# Replacements in an antibody Fv against a DNA-binding protein

The target, a DNA-binding protein or one domain of it: MAETPDVRPVGDLPNEIGKTAARELSVHGITSLEQVARHSRKELLAIHGVGPKAVTILGEALAAQGLDYTGP

The starting Fv: VH: EVQLVQSGAEVKKPGESLKISCKGSGYTFTSYNLGWVRQMPGKGLEWMGIIVPLDSYTRYSPSFQGQVTISADKSISTAYLQWSSLKASDTAMYYCARVLLERIIMWFDIWGQGTMVTVSS VL: DIQMTQSPSTLSASVGDRVTITCRASQSIGNNLAWYQQRPGKAPKLLIYKASTLQSGVPSRFSGSGSGTEFTLTISSLQPDDFATYYCQHFDFDNVLFTFGQGTKVEIK

In silico complex, binder last:
């Protein structure tokens, strides 16, 4: 089922990561791409509900803004 | 001045419901997560849960899951802690506290003054 | 689950004394530790975060040290306002869990 358009509609995280990933990131203190860029891929993958697809989508969003993860 | 102002002391009987509040001022309420902490008389601090006011998502301590409800109304910069049926063992001081973070590290930088809840037959 | 154990549970001290309080984690937590002061009848107040970073407005007689599993809070010269209970706190990022130590009460001798 497609999820609601209000998965943090005012944040800059891509909606394609899904509601579960967005909510888990938010409770981990991550609500913006700037905050995502302060983490490694491994740190995000360790979050339950944040999988390889979400990490890839976030990586693409970071790159579009000239940012990157701190490491693999 | 950054403040968290909590609702006043409560005296209740077992079985009654209760909703206490924590209002943030002096900062952007939706930019920070907010925690609730219990302190039973003469005892230490116990984390109860955290709420993301931006999206209302919550995470509870395992000890408190199913025992309380944490909520927020971001339009009035207020978080809530509520019980549907109080027990005498709920007698305690309850604090709200603002979560500050650096990457994977979190701490509570600003605390409310506390709300004393007394539940007695 | 990571447990935080403080020692001692209570200590008696006089104004001017150097006081050291220990917090031990059941496994390595890096520098992910904060210290709080709670005066009688008052809300907790943040003293130190990231093990050793002093919060703004906290007197320089307070210091924190340690990493990994053992951490200390030191008060270099105890003042009357420092008779209080002190708590350490860890945050488990992966599981979103805050854990407090059981507290150390600093009492007048």
């Amino acid at each position: 089922m497609a999820e609601t358009p209000d998965v943090r509609p005012v944040g800059d995280l891509p909606n394609e990561i899904g509601k579960t990933a967005a909510r888990e990131l938010s409770v981990h203190g991550i609500t913006s791409l700037e905050q995502v860029a302060r983490h490694s891929r491994k740190e995000l993958l360790a979050i339950h509900g944040v999988g390889p697809k979400a990490v890839t989508i976030l990586g693409e969003a970071l790159a579009a803004q000239g940012l990157d993860y701190t490491g693999p | 001045e950054v403040q968290l102002v909590q609702s006043g002391a409560e005296v209740k009987k077992p079985g009654e419901s209760l909703k206490i509040s924590c209002k943030g001022s002096g900062y952007t309420f939706t930019s920070y997560n907010l925690g609730w902490v219990r302190q039973m008389p003469g005892k230490g601090l116990e984390w109860m849960g955290i709420i993301v006011p931006l999206d209302s998502y919550t995470r509870y301590s395992p000890s408190f899951q199913g025992q309380v409800t944490i909520s927020a109304d971001k339009s009035i910069s207020t978080a809530y802690l509520q019980w549907s049926s109080l027990k005498a063992s709920d007698t305690a001081m309850y604090y709200c506290a603002r979560v500050l973070l650096e990457r994977i590290i979190m701490w509570f930088d600003i605390w409310g003054q506390g709300t004393m809840v007394t539940v007695s037959s | 689950d990571i447990q935080m154990t403080q020692s001692p549970s209570t200590l008696s001290a006089s104004v001017g004394d150097r006081v050291t309080i220990t917090c031990r984690a059941s496994q390595s937590i890096g520098n992910n530790l904060a210290w709080y002061q709670q005066r009688p009848g008052k809300a907790p107040k943040l003293l130190i975060y990231k093990a050793s970073t002093l919060q703004s407005g906290v007197p320089s007689r307070f210091s924190g040290s340690g990493s990994g599993t053992e951490f200390t809070l030191t008060i270099s010269s105890l003042q009357p306002d420092d008779f209080a209970t002190y708590y350490c706190q860890h945050f488990d990022f992966d599981n979103v869990l805050f854990t407090f130590g059981q507290g150390t009460k600093v009492e007048i001798k």

The site runs along a helix bearing R23, E24, S26, V27 and H28, through the loop at G29, to a patch formed by R38, H39, E43, A46 and I47. Target residues have no prefix, while antibody residues take H: or L: for the heavy or light chain and are numbered sequentially along each. All structures and binding changes here are computational predictions, not experimental observations.

## D to Y at position L:94

This candidate scores above the starting design and becomes the current lead. In CDR-L3, L:D94 offers only a backbone hydrogen bond to H28. Tyrosine keeps that bond and lays its ring against A46 and I47, although H:R103 loses contact with H39. An aromatic ring probably suits this nonpolar surface better than a carboxylate does.

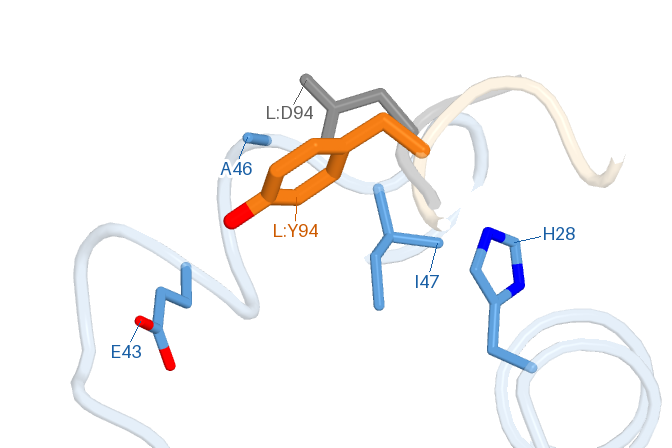
D to Y at L:94 beside H28, A46 and I47, with the old side chain gray, the new one orange and target residues blue. In every panel, a dashed line is a polar contact in that particular model; the description keeps to bonds found in a majority of the models.

## L to F at position H:54, R to H at H:103, F to I at L:93, V to I at L:96

The result scores far below the current lead. It has no reliable pose, so we can only ask what is at stake. In the lead, H:L54 of CDR-H2 covers V7 through V10, and H:R103 of CDR-H3 engages R38 and forms a salt bridge with E43. In CDR-L3, L:F93 nestles among H28, H39 and I47, and L:V96 meets V27 and H28. Disturbing any of these could be responsible.

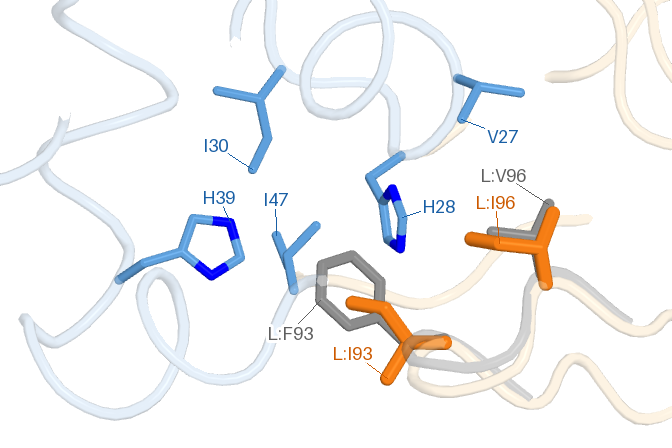
F to I at L:93 and V to I at L:96, overlaid on the lead's pose near V27, H28, H39 and I47.

## I to V at position H:104, F to H at L:93

This pair is expected to reduce affinity sharply, and the Fv cannot be placed with confidence. H:I104 in CDR-H3 only grazes H39, so suspicion falls more on putting a smaller, polar ring where L:F93 meets H28, H39 and I47. The two effects are not separated, however.

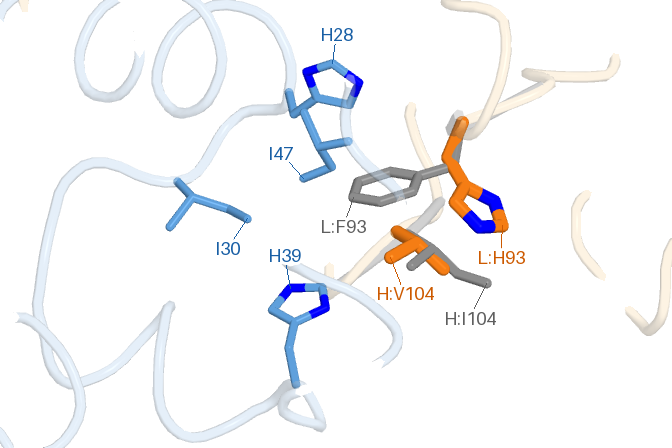
F to H at L:93 and I to V at H:104, superimposed on the lead's pose beside H28, H39 and I47.

## S to K at position H:31, I to V at H:50

The modelled interface improves, and both replacements pass into the current lead. Neither serine nor lysine at H:31, in CDR-H1, makes a lasting target contact, and H:50 in CDR-H2 just brushes V27 before and after. The contacts do not explain the gain.

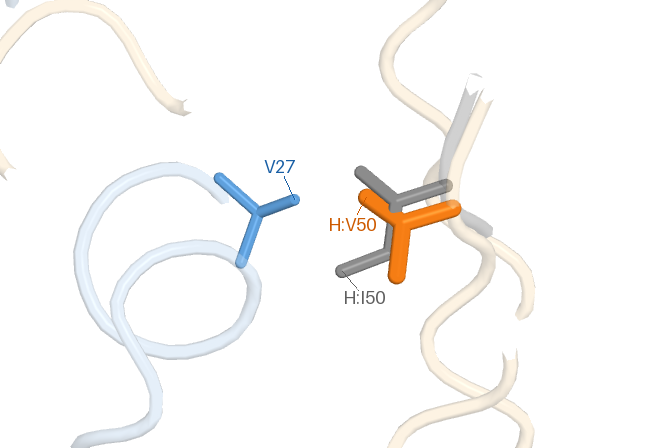
I to V at H:50, next to V27.

## D to Q at position H:55, L to F at H:101

This candidate scores below the current lead. In CDR-H2, H:D55 gives up its hydrogen bond to S26, and the longer glutamine merely skims A22, R23 and S26. In CDR-H3, H:F101 keeps leucine's contact with G29 and also reaches Q35, while elsewhere H:R59 comes away from V27. The lost bond may matter, but so may the bulkier ring.

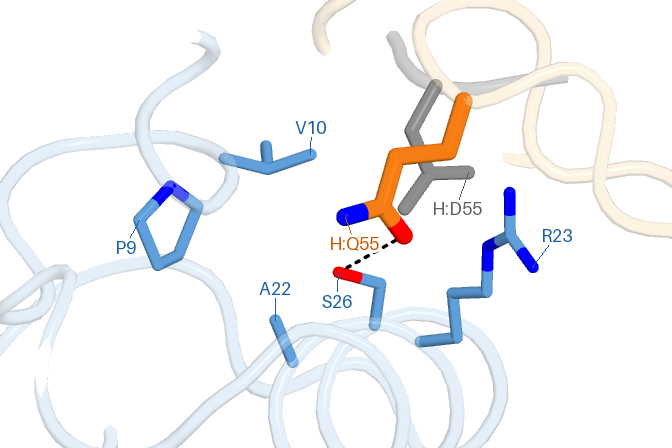
D to Q at H:55, near A22, R23 and S26.

## R to K at position H:59, Y to H at L:94

Here the modelled interface deteriorates. Lysine at H:59, in CDR-H2, preserves both the salt bridge to E24 and the packing against V27. Histidine at L:94 retains A46 but loses I47 and the backbone bond to H28, and H:R103 loses its hydrogen bond to the R38 backbone. That makes the light-chain replacement the likelier cause.

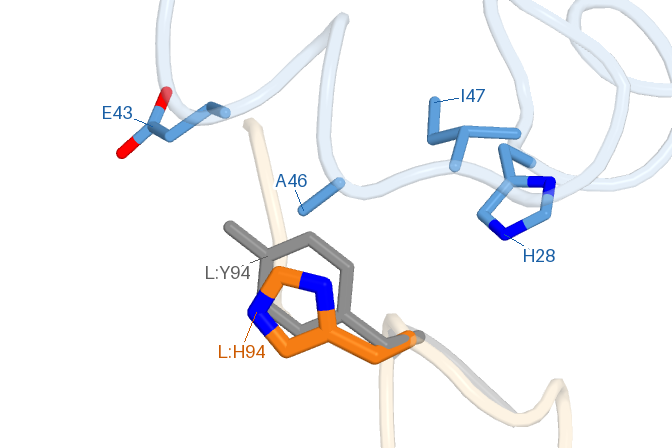
Y to H at L:94, with H28, A46 and I47.

## N to A at position H:33, F to S at L:93

The candidate scores far below the current lead, with no trustworthy pose. Alanine cannot supply the hydrogen bond that H:N33, in CDR-H1, makes to the S26 backbone. Serine is much too small to cover H28 and I47 as L:F93 does. Either loss, or both, could unsettle the complex.

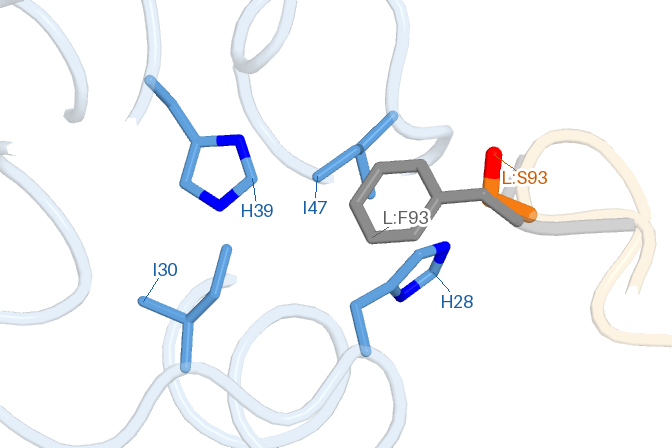
F to S at L:93, laid onto the lead's pose among H28, H39 and I47.

## L to F at position H:101

On its own, this replacement is expected to reduce affinity. The ring again keeps G29 and adds Q35, so touching more of the target is not automatically a gain. The contacts show no clear reason for the penalty, but the earlier setback with H:Q55 need not have come from the glutamine.

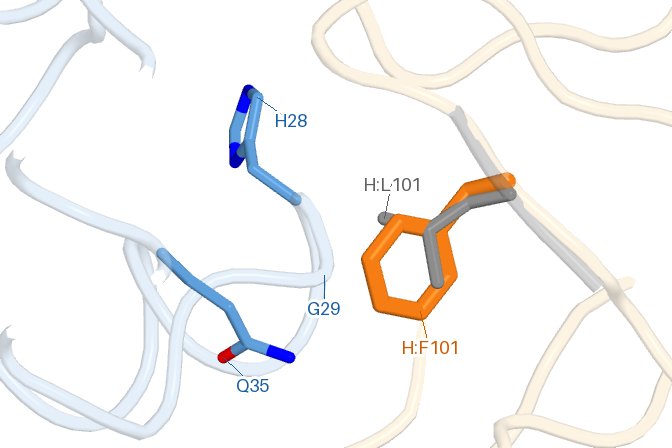
L to F at H:101, near H28, G29 and Q35.

## D to Q at position H:55, L to F at H:101, E to D at H:102, M to A at H:106

Together these score above the current lead, and all four are carried forward. In CDR-H3, H:D102 forms a salt bridge with R38, where the longer glutamate had no steady partner. Alanine at H:106 gives up methionine's contact with H28, and H:F101 now lies against H28 and G29. H:Q55 trades the S26 hydrogen bond for packing against R23.

The first two replacements were unfavorable as a pair on the same lead, so the difference lies with H:D102, H:A106 or both. Plausibly, removing the methionine makes room for the ring at H28 while the new charge pair steadies the loop.

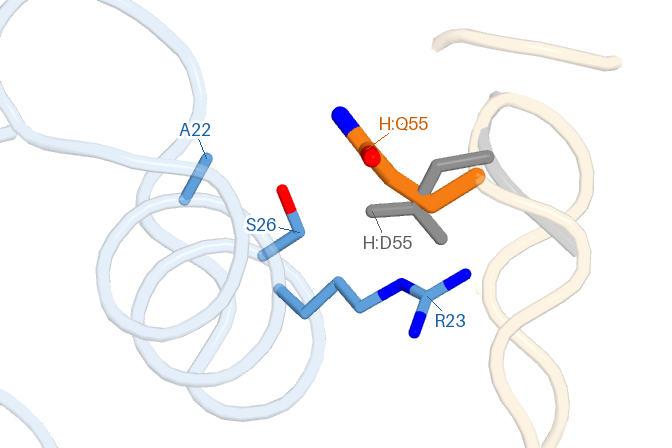
D to Q at H:55 near A22, R23 and S26, with the previous binder laid onto the new pose.

## Y to F at position H:57

Predicted affinity is essentially unchanged, and the current lead keeps its tyrosine. Phenylalanine in this CDR-H2 position still rests on R23 and V27 but loses both the packing and the hydrogen bond with E24. The hydroxyl seems to add little, perhaps because water can serve E24 about as well.

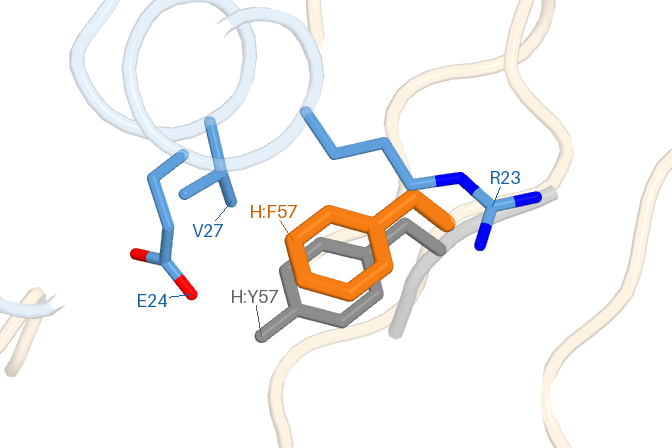
Y to F at H:57, beside R23, E24 and V27.

## F to L at position H:101, R to K at H:103, F to M at L:93, Y to M at L:94

This set scores far below the current lead and yields no dependable pose. It removes the aromatic rings gathered around H28 and swaps the arginine serving R38 and E43. Flexible methionines may fill space less well than flat rings, and lysine keeps the charge without arginine's bonding geometry, but no single replacement can be blamed.

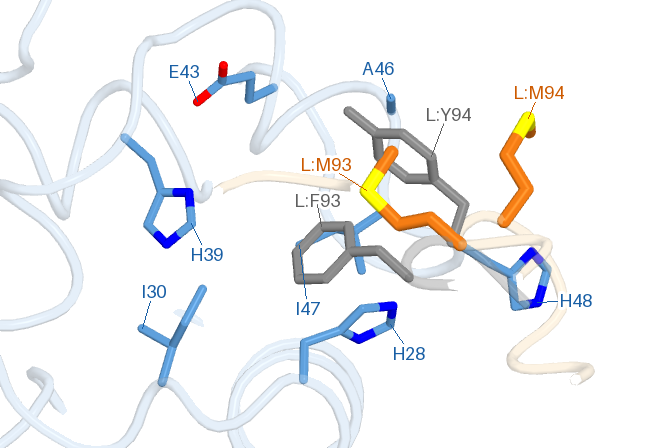
F to M at L:93 and Y to M at L:94, with H28, H39, A46 and I47.

## F to S at position L:93, Y to V at L:94

The modelled interface deteriorates severely. L:S93 keeps the backbone bond to H28 but none of the ring's packing, and L:V94 has no persistent contact. The heavy chain is affected too: H:I104 gains contact with E43, but H:Y57 stops packing against E24, and R38 loses its salt bridge to H:D102 and its hydrogen bond from H:R103. The CDR-L3 rings may therefore help seat the neighboring loops.

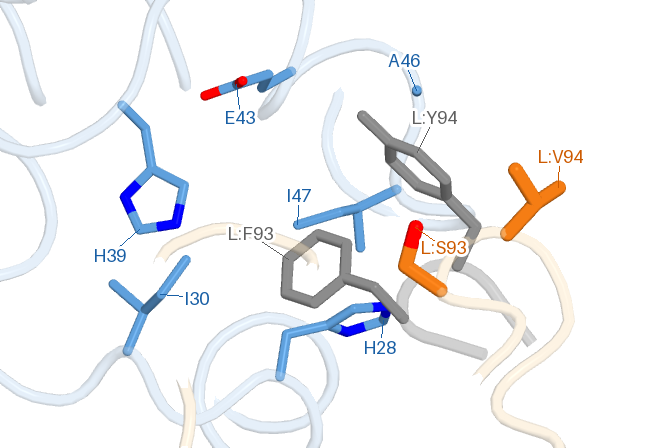
F to S at L:93 and Y to V at L:94, facing H28, H39, A46 and I47.

## V to I at position H:50, V to I at H:52, A to G at H:106, Y to N at L:94

These replacements are expected to reduce affinity greatly. The heavy-chain positions behave much as before, with H:I52 of CDR-H2 still against S26 and V27, though H:Y57 loses its packing with E24. L:N94 drops the backbone bond and the I47 contact, only grazing H28 and A46. That is the most visible damage, although glycine could also loosen CDR-H3.

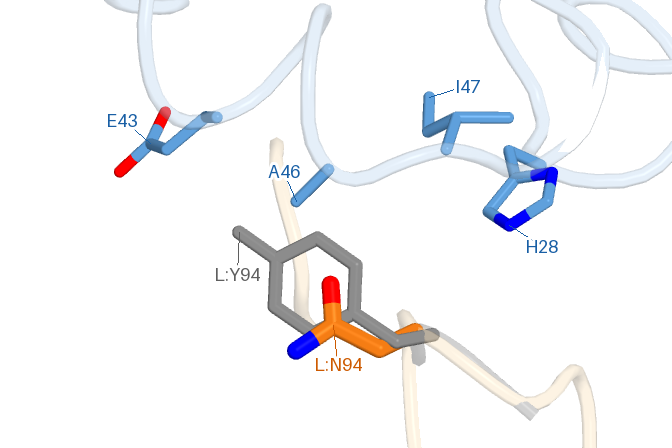
Y to N at L:94, near H28, A46 and I47.

## R to S at position H:59, D to S at H:102, I to D at H:104, Y to S at L:94

Against the current lead, the modelled interface deteriorates badly. The serines at H:59 and H:102 forfeit the salt bridges to E24 and R38. L:S94 leaves A46 and I47 and keeps only a glancing contact with H28. H:D104 brushes H39 just as isoleucine did, so the lost charge pairs and packing probably account for the decline.

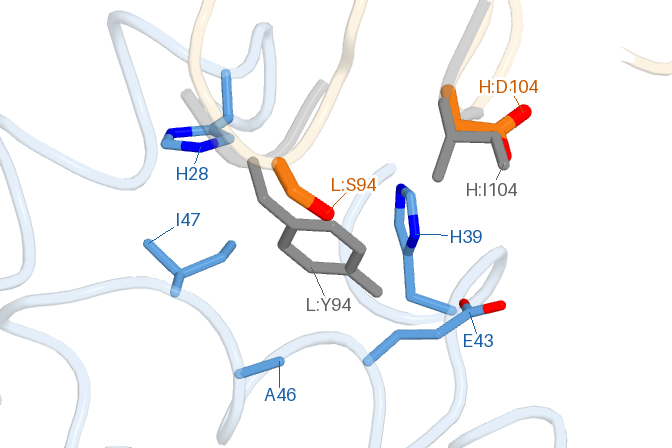
Y to S at L:94 and I to D at H:104, with H28, H39, A46 and I47.

## R to P at position H:103, Y to L at L:94

This candidate scores about level with the current lead and is not adopted. Proline loses the E43 salt bridge and the bond to the R38 backbone, yet packs against R38 and H39. Leucine lets go of I47 but holds A46 and the backbone bond to H28. At least in this pairing, nonpolar packing appears to be an adequate substitute.

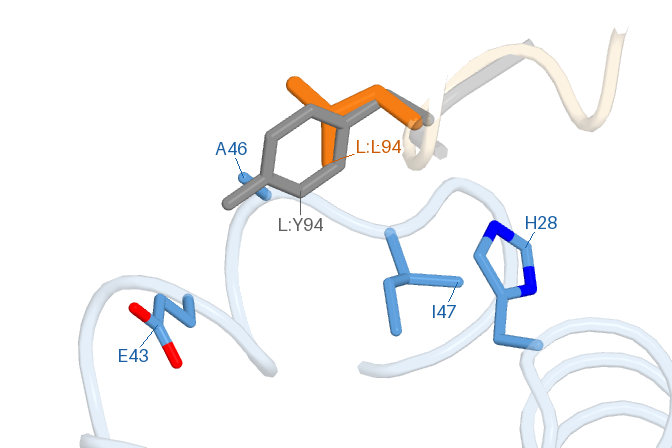
Y to L at L:94, alongside H28, A46 and I47.

## Y to D at position H:57

Expected affinity hardly moves, and the current lead stands. The pose does shift: aspartate leaves E24 and V27, forming a salt bridge with R23 and a hydrogen bond to S26. H:L54 gains packing with T31 and H:R103 with E43, while H:Q55 leaves R23 and R38 loses its polar links to H:D102 and H:R103. Gains and losses seem to cancel.

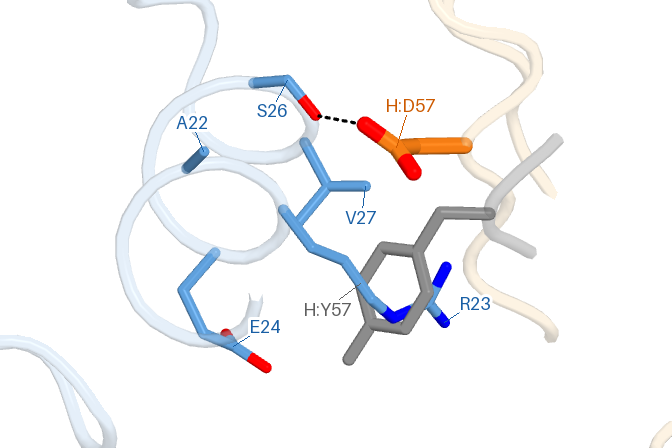
Y to D at H:57, among R23, E24, S26 and V27.

## The final design and what the target asks for

The best design overall: VH: EVQLVQSGAEVKKPGESLKISCKGSGYTFTKYNLGWVRQMPGKGLEWMGVIVPLQSYTRYSPSFQGQVTISADKSISTAYLQWSSLKASDTAMYYCARVLFDRIIAWFDIWGQGTMVTVSS VL: DIQMTQSPSTLSASVGDRVTITCRASQSIGNNLAWYQQRPGKAPKLLIYKASTLQSGVPSRFSGSGSGTEFTLTISSLQPDDFATYYCQHFDFYNVLFTFGQGTKVEIK

It carries L:Y94, H:K31, H:V50, H:Q55, H:F101, H:D102 and H:A106, and scores far above the start, with a confidently predicted interface.

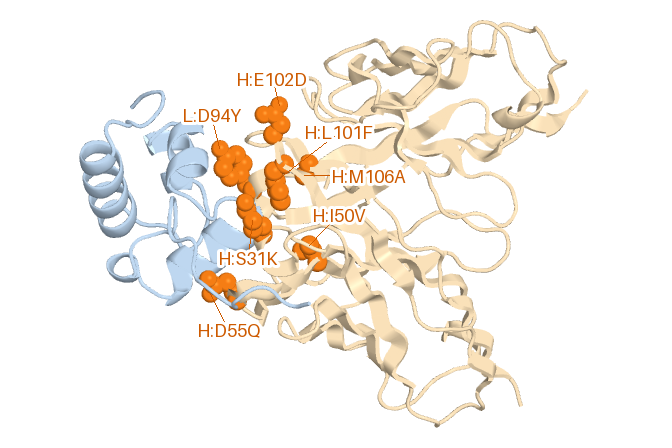
The final complex, with the target pale blue, the binder pale orange and side chains that differ from the start as orange spheres.

The predictions favor large hydrophobic side chains around H28, H39, A46 and I47. Tyrosine at L:94 is the one gain traced to a single replacement, and leucine there is tolerated alongside H:P103. Phenylalanine at L:93 looks central: every candidate without it fares far worse, though each also carries other replacements. H:F101 is favored only in the combination that includes H:D102 and H:A106.

Around this core, the favored design pairs charges, H:R59 with E24 and H:D102 with R38. It holds the helix through a hydrogen bond from H:N33 and the small nonpolar side chains of H:V52 and L:V96, though none of these positions is tested alone. H:57 is more permissive, accepting phenylalanine or aspartate, and the H:R103 salt bridge appears replaceable.

The predictions argue against small or polar substitutes for the CDR-L3 rings, against stripping the charge pairs together, and against enlarging H:101 without adjusting its neighbors.